Client: My target is a Haloarcula type II toxin-antitoxin system toxin of the RelE/ParE family: MADVLLAESATDELASFQPDIEQRIRDKLKQAGENPDHYLERLQGRETFKLKIGREYRAEIDWDKNEPVLRVLRIGHRDGFYDS

My starting binder is this nanobody: QLQLQESGPGLVKPSETLSLTCTVSGGSINGRYSYWGWIRQPPGKGLEWIGHIDNGGTTYYNPSLENRVTISVDTSKNQFSLKLSSVTAADTAVYYCARFAFRLLGSRRGEVDYRGQGTLVTVSS

Co-folded model of the target and the binder:
Amino acid sequence: MADVLLAESATDELASFQPDIEQRIRDKLKQAGENPDHYLERLQGRETFKLKIGREYRAEIDWDKNEPVLRVLRIGHRDGFYDS
Amino acid sequence: QLQLQESGPGLVKPSETLSLTCTVSGGSINGRYSYWGWIRQPPGKGLEWIGHIDNGGTTYYNPSLENRVTISVDTSKNQFSLKLSSVTAADTAVYYCARFAFRLLGSRRGEVDYRGQGTLVTVSS
Repeated sequence: MADVLLAESATDELASFQPDIEQRIRDKLKQAGENPDHYLERLQGRETFKLKIGREYRAEIDWDKNEPVLRVLRIGHRDGFYDS
Repeated sequence: QLQLQESGPGLVKPSETLSLTCTVSGGSINGRYSYWGWIRQPPGKGLEWIGHIDNGGTTYYNPSLENRVTISVDTSKNQFSLKLSSVTAADTAVYYCARFAFRLLGSRRGEVDYRGQGTLVTVSS
């Protein structure tokens, strides 16, 4: 079980979703903290991990396995999420 | 760029109240998913968490200090404050205001995202 922290870079993103989508994202992030190995997939070519949130949304996560902690770096719609 | 600046007296007499203000610029104190608060570092010691306040006004205080600490927010001035009552020489420290990362899950205190440069407060007669 890992703590889940929302990095400053992701705060406006999470706050911008409609309430039901925002709640679904929060619930999935908590679920990932309870079982990181099950939900997180390492991004090829990066030190960070991906979390799928339904079919439409993604989060990029810095997973510090030593604490342990998940630092949520950004949240967005899957289309264009990896373009930056 | 978000910036935090401490202000207040650098010298406080024993038994009186230490009072500091943090002015936030480059961002709004009203944002969701953030905590604002204070840490301190006594001479020769590590950093000590004092407390923080969330967007909804709920306060979280270090249990060792909680009966003496008040943290409050003035949104109209984009500021937050610390009052620490009944101070002694043990309260001499560098005080920092800070933004803490929002915790969605876990019992651990959030980590500091941004902090000010710090201000020395000496408790002395």

How does it sit?

Consultant: Every structure and outcome here is computed, with no measured affinity behind it. Numbering runs sequentially along each chain.

The binder's CDR3 lies along a target strand: Phe102 makes a backbone hydrogen bond with target Leu6, as Leu104 and Leu105 do with target Val4. Binder Arg108 forms salt bridges with target Asp3 and Glu67, and binder Glu111 with target Arg71. From CDR1, Arg32 and Tyr33 meet the target's helices.

Client: The first step is R99G with L105W. Binder Arg99 rests against target Glu8, and Leu105 against target Val4, Lys30 and Gly33. Is the pair deleterious to binding?

Consultant: Yes, it is predicted to be severely deleterious. No reliable pose emerges. Losing arginine's contact or accommodating a bulky tryptophan could each be responsible.

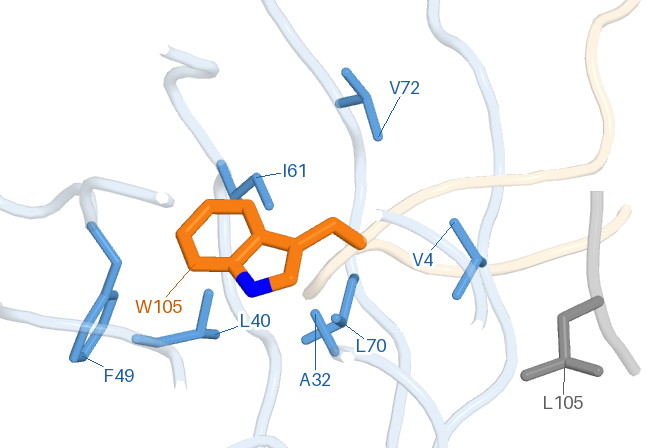
L105W overlaid on the earlier pose near target Val4, Leu40 and Leu70, with the old side chain gray, the new one orange and target residues blue. These views use one predicted model apiece and draw its polar contacts as dashes; the text follows the consensus of the predictions, so the two can differ.

Client: Do F102I and E111D make it a better binder? Phe102 touches target Leu6, and Glu111 meets target Leu5 and Arg71.

Consultant: No, a far worse one in the predictions, with no dependable placement. Aspartate may be too short for the salt bridge, or branched isoleucine may replace the ring poorly.

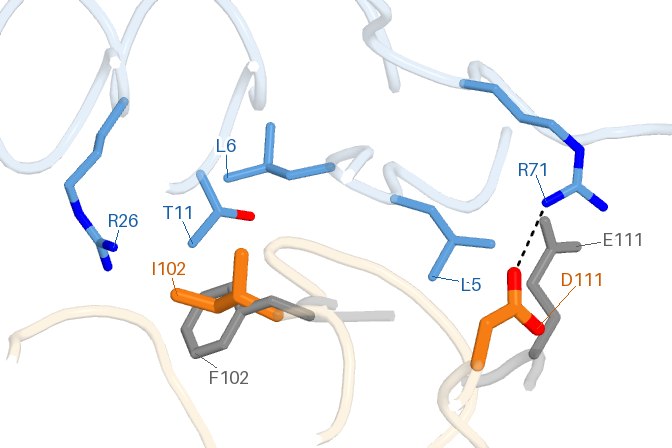
F102I and E111D with target Leu5, Leu6 and Arg71.

Client: Do G31N and L105S leave affinity intact? Gly31 has no stable contact, while Leu105 lies against target Val4, Lys30 and Gly33.

Consultant: Predicted affinity actually increases, so this becomes the baseline for further substitutions. Asn31 hydrogen-bonds to target Asp12, and Ser105 keeps the backbone bond to target Val4 and contact with Lys30. Position 105 apparently does not need a large hydrophobic side chain, though either substitution could supply the gain.

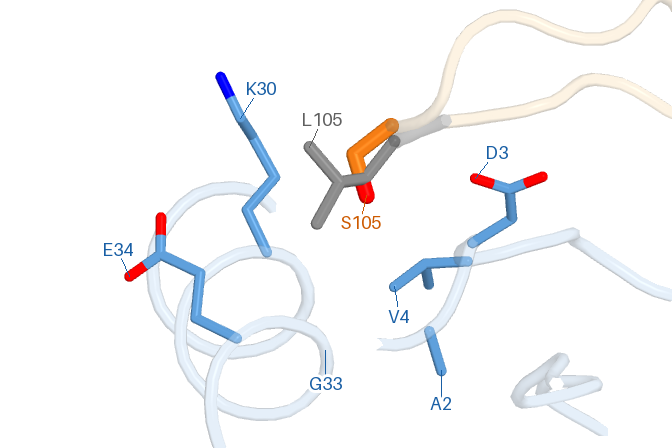
L105S with target Val4, Lys30 and Gly33.

Client: Next come A101L, F102Y and D113E. Ala101 grazes target Leu5 and Leu6, Phe102 bonds to the backbone of target Leu6, and Asp113 skims target Ala7 and Glu8. Are these deleterious?

Consultant: No, they are predicted to be highly advantageous, and all join the baseline. Leu101 nestles against target Leu5, Ala7 and Arg71. Tyr102 keeps the backbone bond and leans on target Leu6. Glu113 contacts target Ala7 and Glu8, bonding to the latter's backbone. Binder Arg99 and Tyr114 also gain hydrogen bonds, to target Thr11 and Glu8 respectively. The longer side chains probably close gaps along the strand.

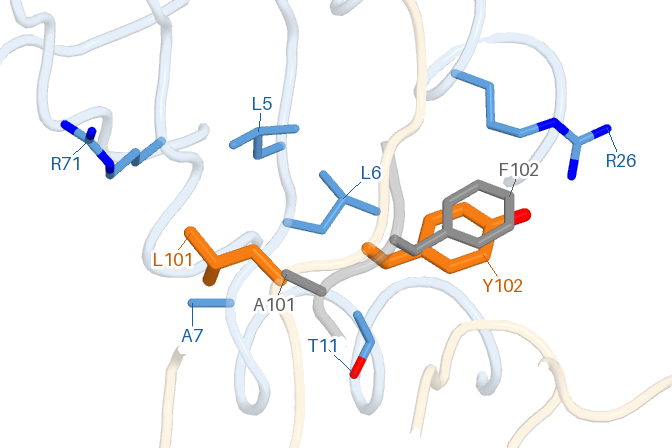
F102Y and A101L with target Leu5, Leu6, Ala7 and Arg71.

Client: Do R32M, R99G and L101I improve the binder? Arg32 meets target Ala15 and Glu22, Arg99 meets target Glu8 and Thr11, and Leu101 has its new contacts.

Consultant: No, the modelled binder is far worse and finds no convincing pose. Removing the polar contacts of both arginines is a plausible cause, as is reshaping position 101.

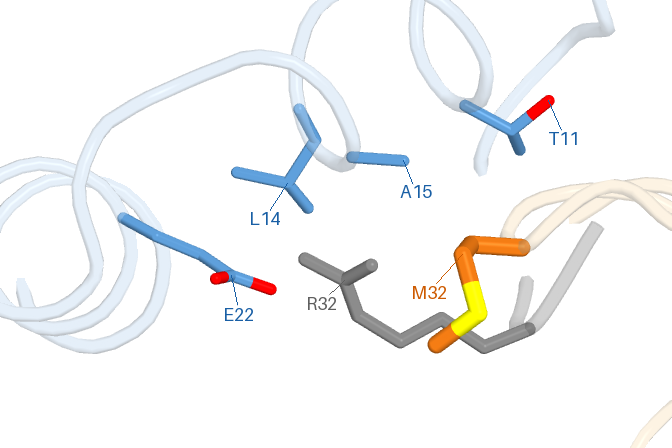
R32M overlaid on the earlier pose, with target Ala15 and Glu22.

Client: R32Y, R99N and Y102L replace those same arginines, plus the tyrosine paired with target Leu6. Is affinity intact?

Consultant: No, predicted affinity drops sharply, and the pose is too uncertain to read. Tyrosine cannot replace the salt bridge to target Glu22, and asparagine has less reach than arginine, but Y102L may also contribute.

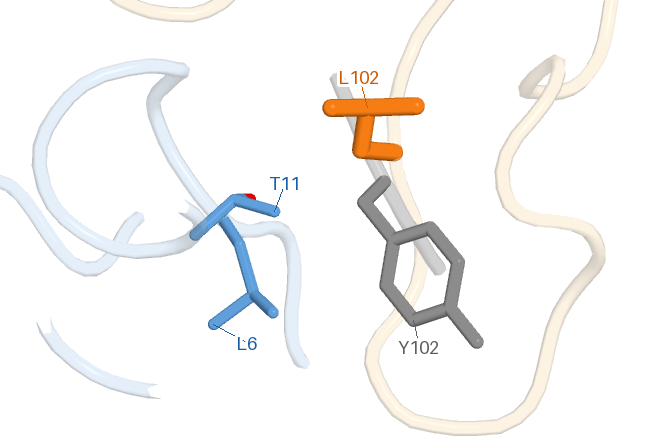
Y102L with target Leu6 and Thr11.

Client: Are N55D in CDR2 and G110A in CDR3 deleterious? Neither original residue contacts the target consistently.

Consultant: No, they are computed to be advantageous, and both enter the baseline. Neither new residue makes a lasting contact. Binder Arg108 gains a backbone hydrogen bond to target Asp3, while CDR1 loses Asn31's bond to target Asp12 and Arg32's contacts with target Ala15. These shifts do not readily explain the gain.

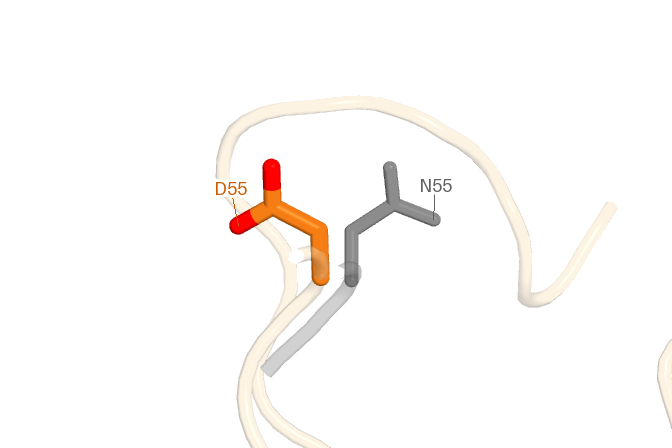
N55D, with no target residue close enough to draw.

Client: Do N30S and F100L make a better binder? These positions also lack stable contacts.

Consultant: No, it is predicted to be about the same, so the baseline stays. Both replacements remain out of steady contact, which may be why they are tolerated.

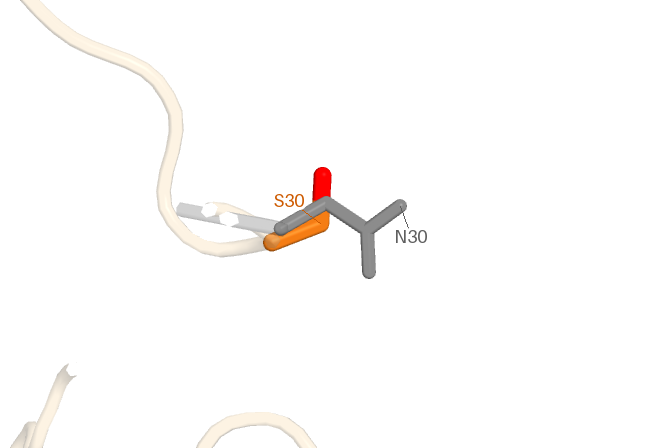
N30S, with no target residue within drawing range.

Client: Consider L101V, S105Y and E113R. Leu101 touches target Leu5, Ala7 and Arg71, Ser105 bonds to target Val4, and Glu113 meets target Ala7 and Glu8. Does affinity hold?

Consultant: No, modelled affinity falls steeply. Val101 reaches only target Leu5, and binder Arg99 loses its bond to target Thr11. Tyr105 adds packing against target Val4 and Lys30, and Arg113 bonds to the backbone of target Leu6, but these evidently do not compensate. Valine is probably too short, although the step does not isolate it.

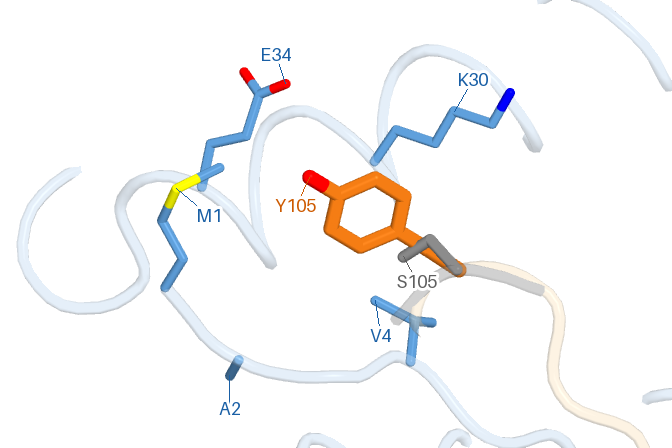
S105Y with target Val4, Lys30 and Glu34.

Client: Are R32I, S107N and Y114H deleterious? Arg32 pairs with target Glu22, Ser107 has a backbone bond to target Asp3, and Tyr114 both touches and hydrogen-bonds to target Glu8.

Consultant: Yes, deleterious in the predictions. Ile32 trades the salt bridge for contact with target Ala15. Asn107 and His114 keep their positions' hydrogen bonds, but His114 loses the packing. The cost likely lies at 32 or 114.

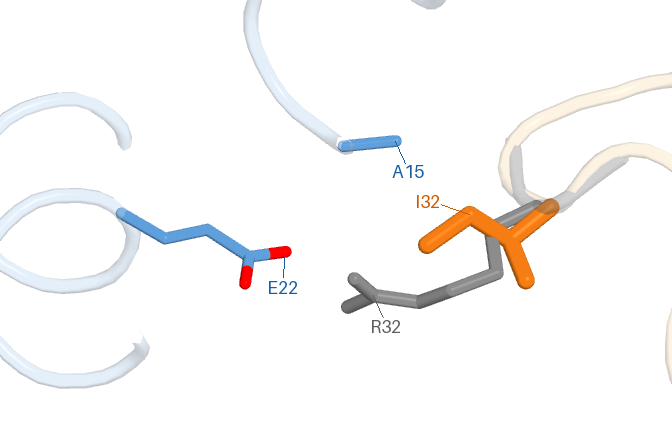
R32I with target Ala15 and Glu22.

Client: Do Y33W and E111M give a better binder? Tyr33 sits among target Thr11, Leu14 and Ala15 and hydrogen-bonds to target Glu22 and Arg26. Glu111 meets target Leu5 and Arg71.

Consultant: No, a much worse one is predicted. Trp33 retains most of the packing but loses both hydrogen bonds. Met111 still touches target Leu5 but cannot form the salt bridge. This suggests that packing alone cannot replace the polar groups at one or both sites.

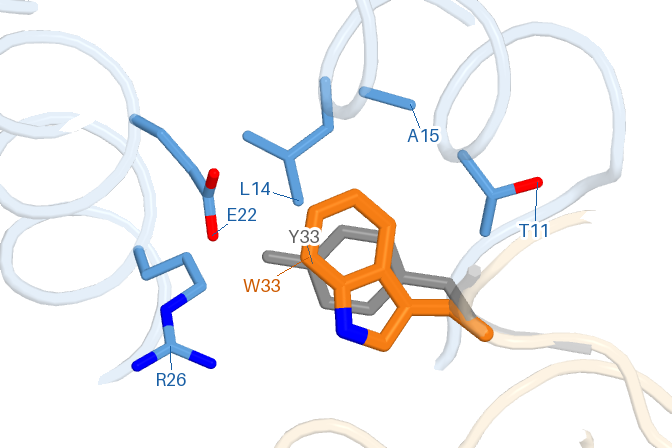
Y33W with target Thr11, Leu14, Ala15, Glu22 and Arg26.

Client: Does affinity survive R99M, Y102D and L104S? Arg99 meets target Glu8 and Thr11, and Tyr102 pairs with target Leu6. Leu104 lies among target Val4, Leu6, Arg26, Leu29 and Lys30.

Consultant: No, expected affinity plunges, and no trustworthy pose remains. Serine would leave the largely hydrophobic space between strand and helix underfilled, aspartate would put charge beside target Leu6, and methionine lacks arginine's hydrogen-bond donors.

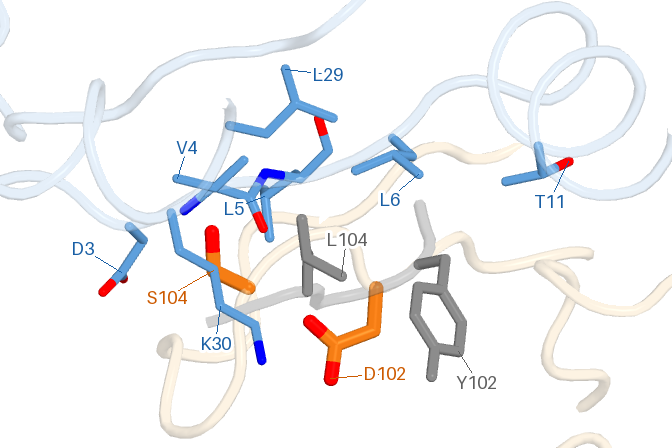
L104S and Y102D overlaid on the earlier pose, with target Val4, Leu6 and Leu29.

Client: R99K, L104R and G106D revisit two of those sites and replace a glycine that brushes target Asp3. Are they deleterious?

Consultant: Yes, strongly so by prediction, again without a settled pose. Arg104 may bury a charge near target Arg26 and Lys30, and Asp106 may repel target Asp3. Whether lysine alone could serve at 99 remains open.

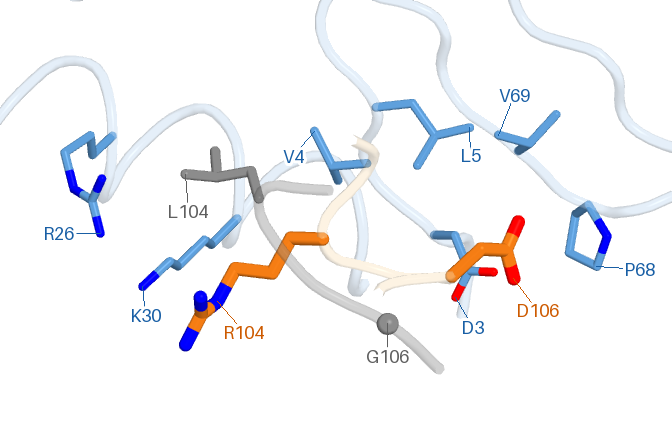
L104R and G106D overlaid on the earlier pose, with target Asp3, Val4, Arg26 and Lys30.

Client: Do N30S and N31S improve the binder? Asn30 has no regular partner, and Asn31 now only grazes target Asp12.

Consultant: No, computed binding is essentially no different, and the baseline stands. Neither serine holds a contact, so Asn31 seems dispensable in this design.

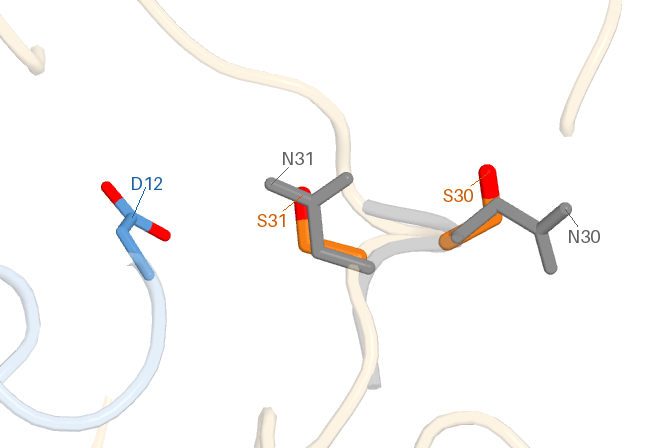
N31S and N30S with target Asp12.

Client: Do L101I and S105E leave affinity intact? Leu101 covers target Leu5, Ala7 and Arg71, and Ser105 pairs with target Val4.

Consultant: No, predicted affinity drops heavily, with no reliable complex to inspect. Isoleucine, like valine, branches next to the backbone and may fit poorly here. Glutamate's size or charge could also be at fault.

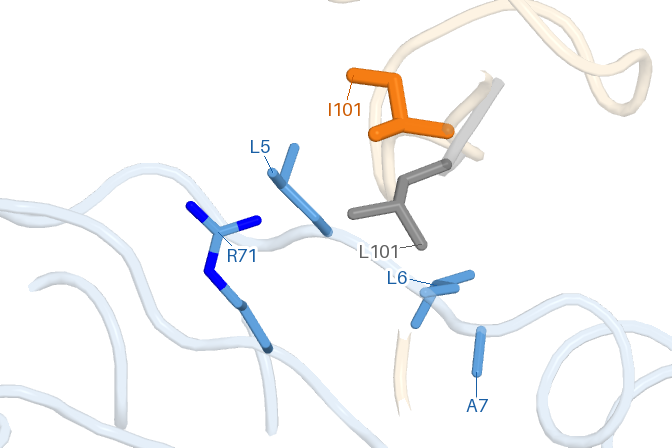
L101I with target Leu5, Leu6, Ala7 and Arg71.

Client: Are the reversions Y102F and E113D deleterious? Tyr102 bonds to the backbone of target Leu6, and Glu113 rests on target Ala7 and Glu8.

Consultant: Yes, they are predicted to be very deleterious. Both backbone contacts persist and Phe102 touches target Thr11, but Asp113 loses the packing against target Ala7 and Glu8, probably because it is shorter. Since Leu101 is still present, at least one of Tyr102 and Glu113 appears to matter in its own right.

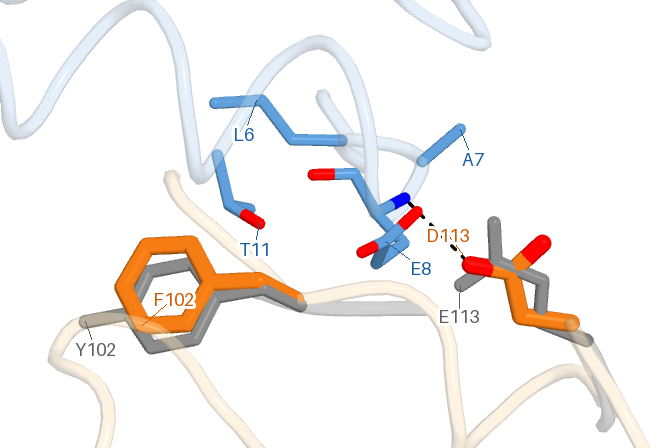
Y102F and E113D with target Leu6, Ala7, Glu8 and Thr11.

Client: Which design comes out best?

Consultant: The baseline carrying G31N, N55D, A101L, F102Y, L105S, G110A and D113E. It is predicted to bind far better than the start, with a confidently modelled interface. Its sequence is: QLQLQESGPGLVKPSETLSLTCTVSGGSINNRYSYWGWIRQPPGKGLEWIGHIDDGGTTYYNPSLENRVTISVDTSKNQFSLKLSSVTAADTAVYYCARFLYRLSGSRRAEVEYRGQGTLVTVSS

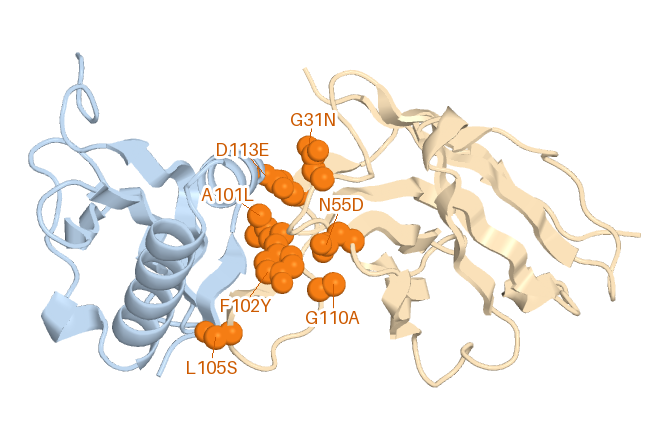
The final complex, with the target pale blue, the binder pale orange and side chains that differ from the start as orange spheres.

Client: What does this target want from a binder?

Consultant: The predictions favor a CDR3 whose backbone at 102, 104 and 105 pairs with target Leu6 and Val4. Around that pairing, they favor leucine at 104 between strand and helix, leucine at 101 over target Leu5 and Ala7, tyrosine at 102 and a small serine at 105.

They also favor polar side chains with enough reach: Arg32 for target Glu22, Tyr33 for target Glu22 and Arg26, Arg108 for target Asp3, and Glu111 for target Arg71. Binder Arg99, Glu113 and Tyr114 gather around target Glu8.

They disfavor replacing Arg99, valine or isoleucine at 101, nonaromatic residues at 102, polar residues at 104, aromatic or acidic ones at 105, and shorter acids at 111 and 113. Every step changes several residues together, so each single-position preference remains an inference.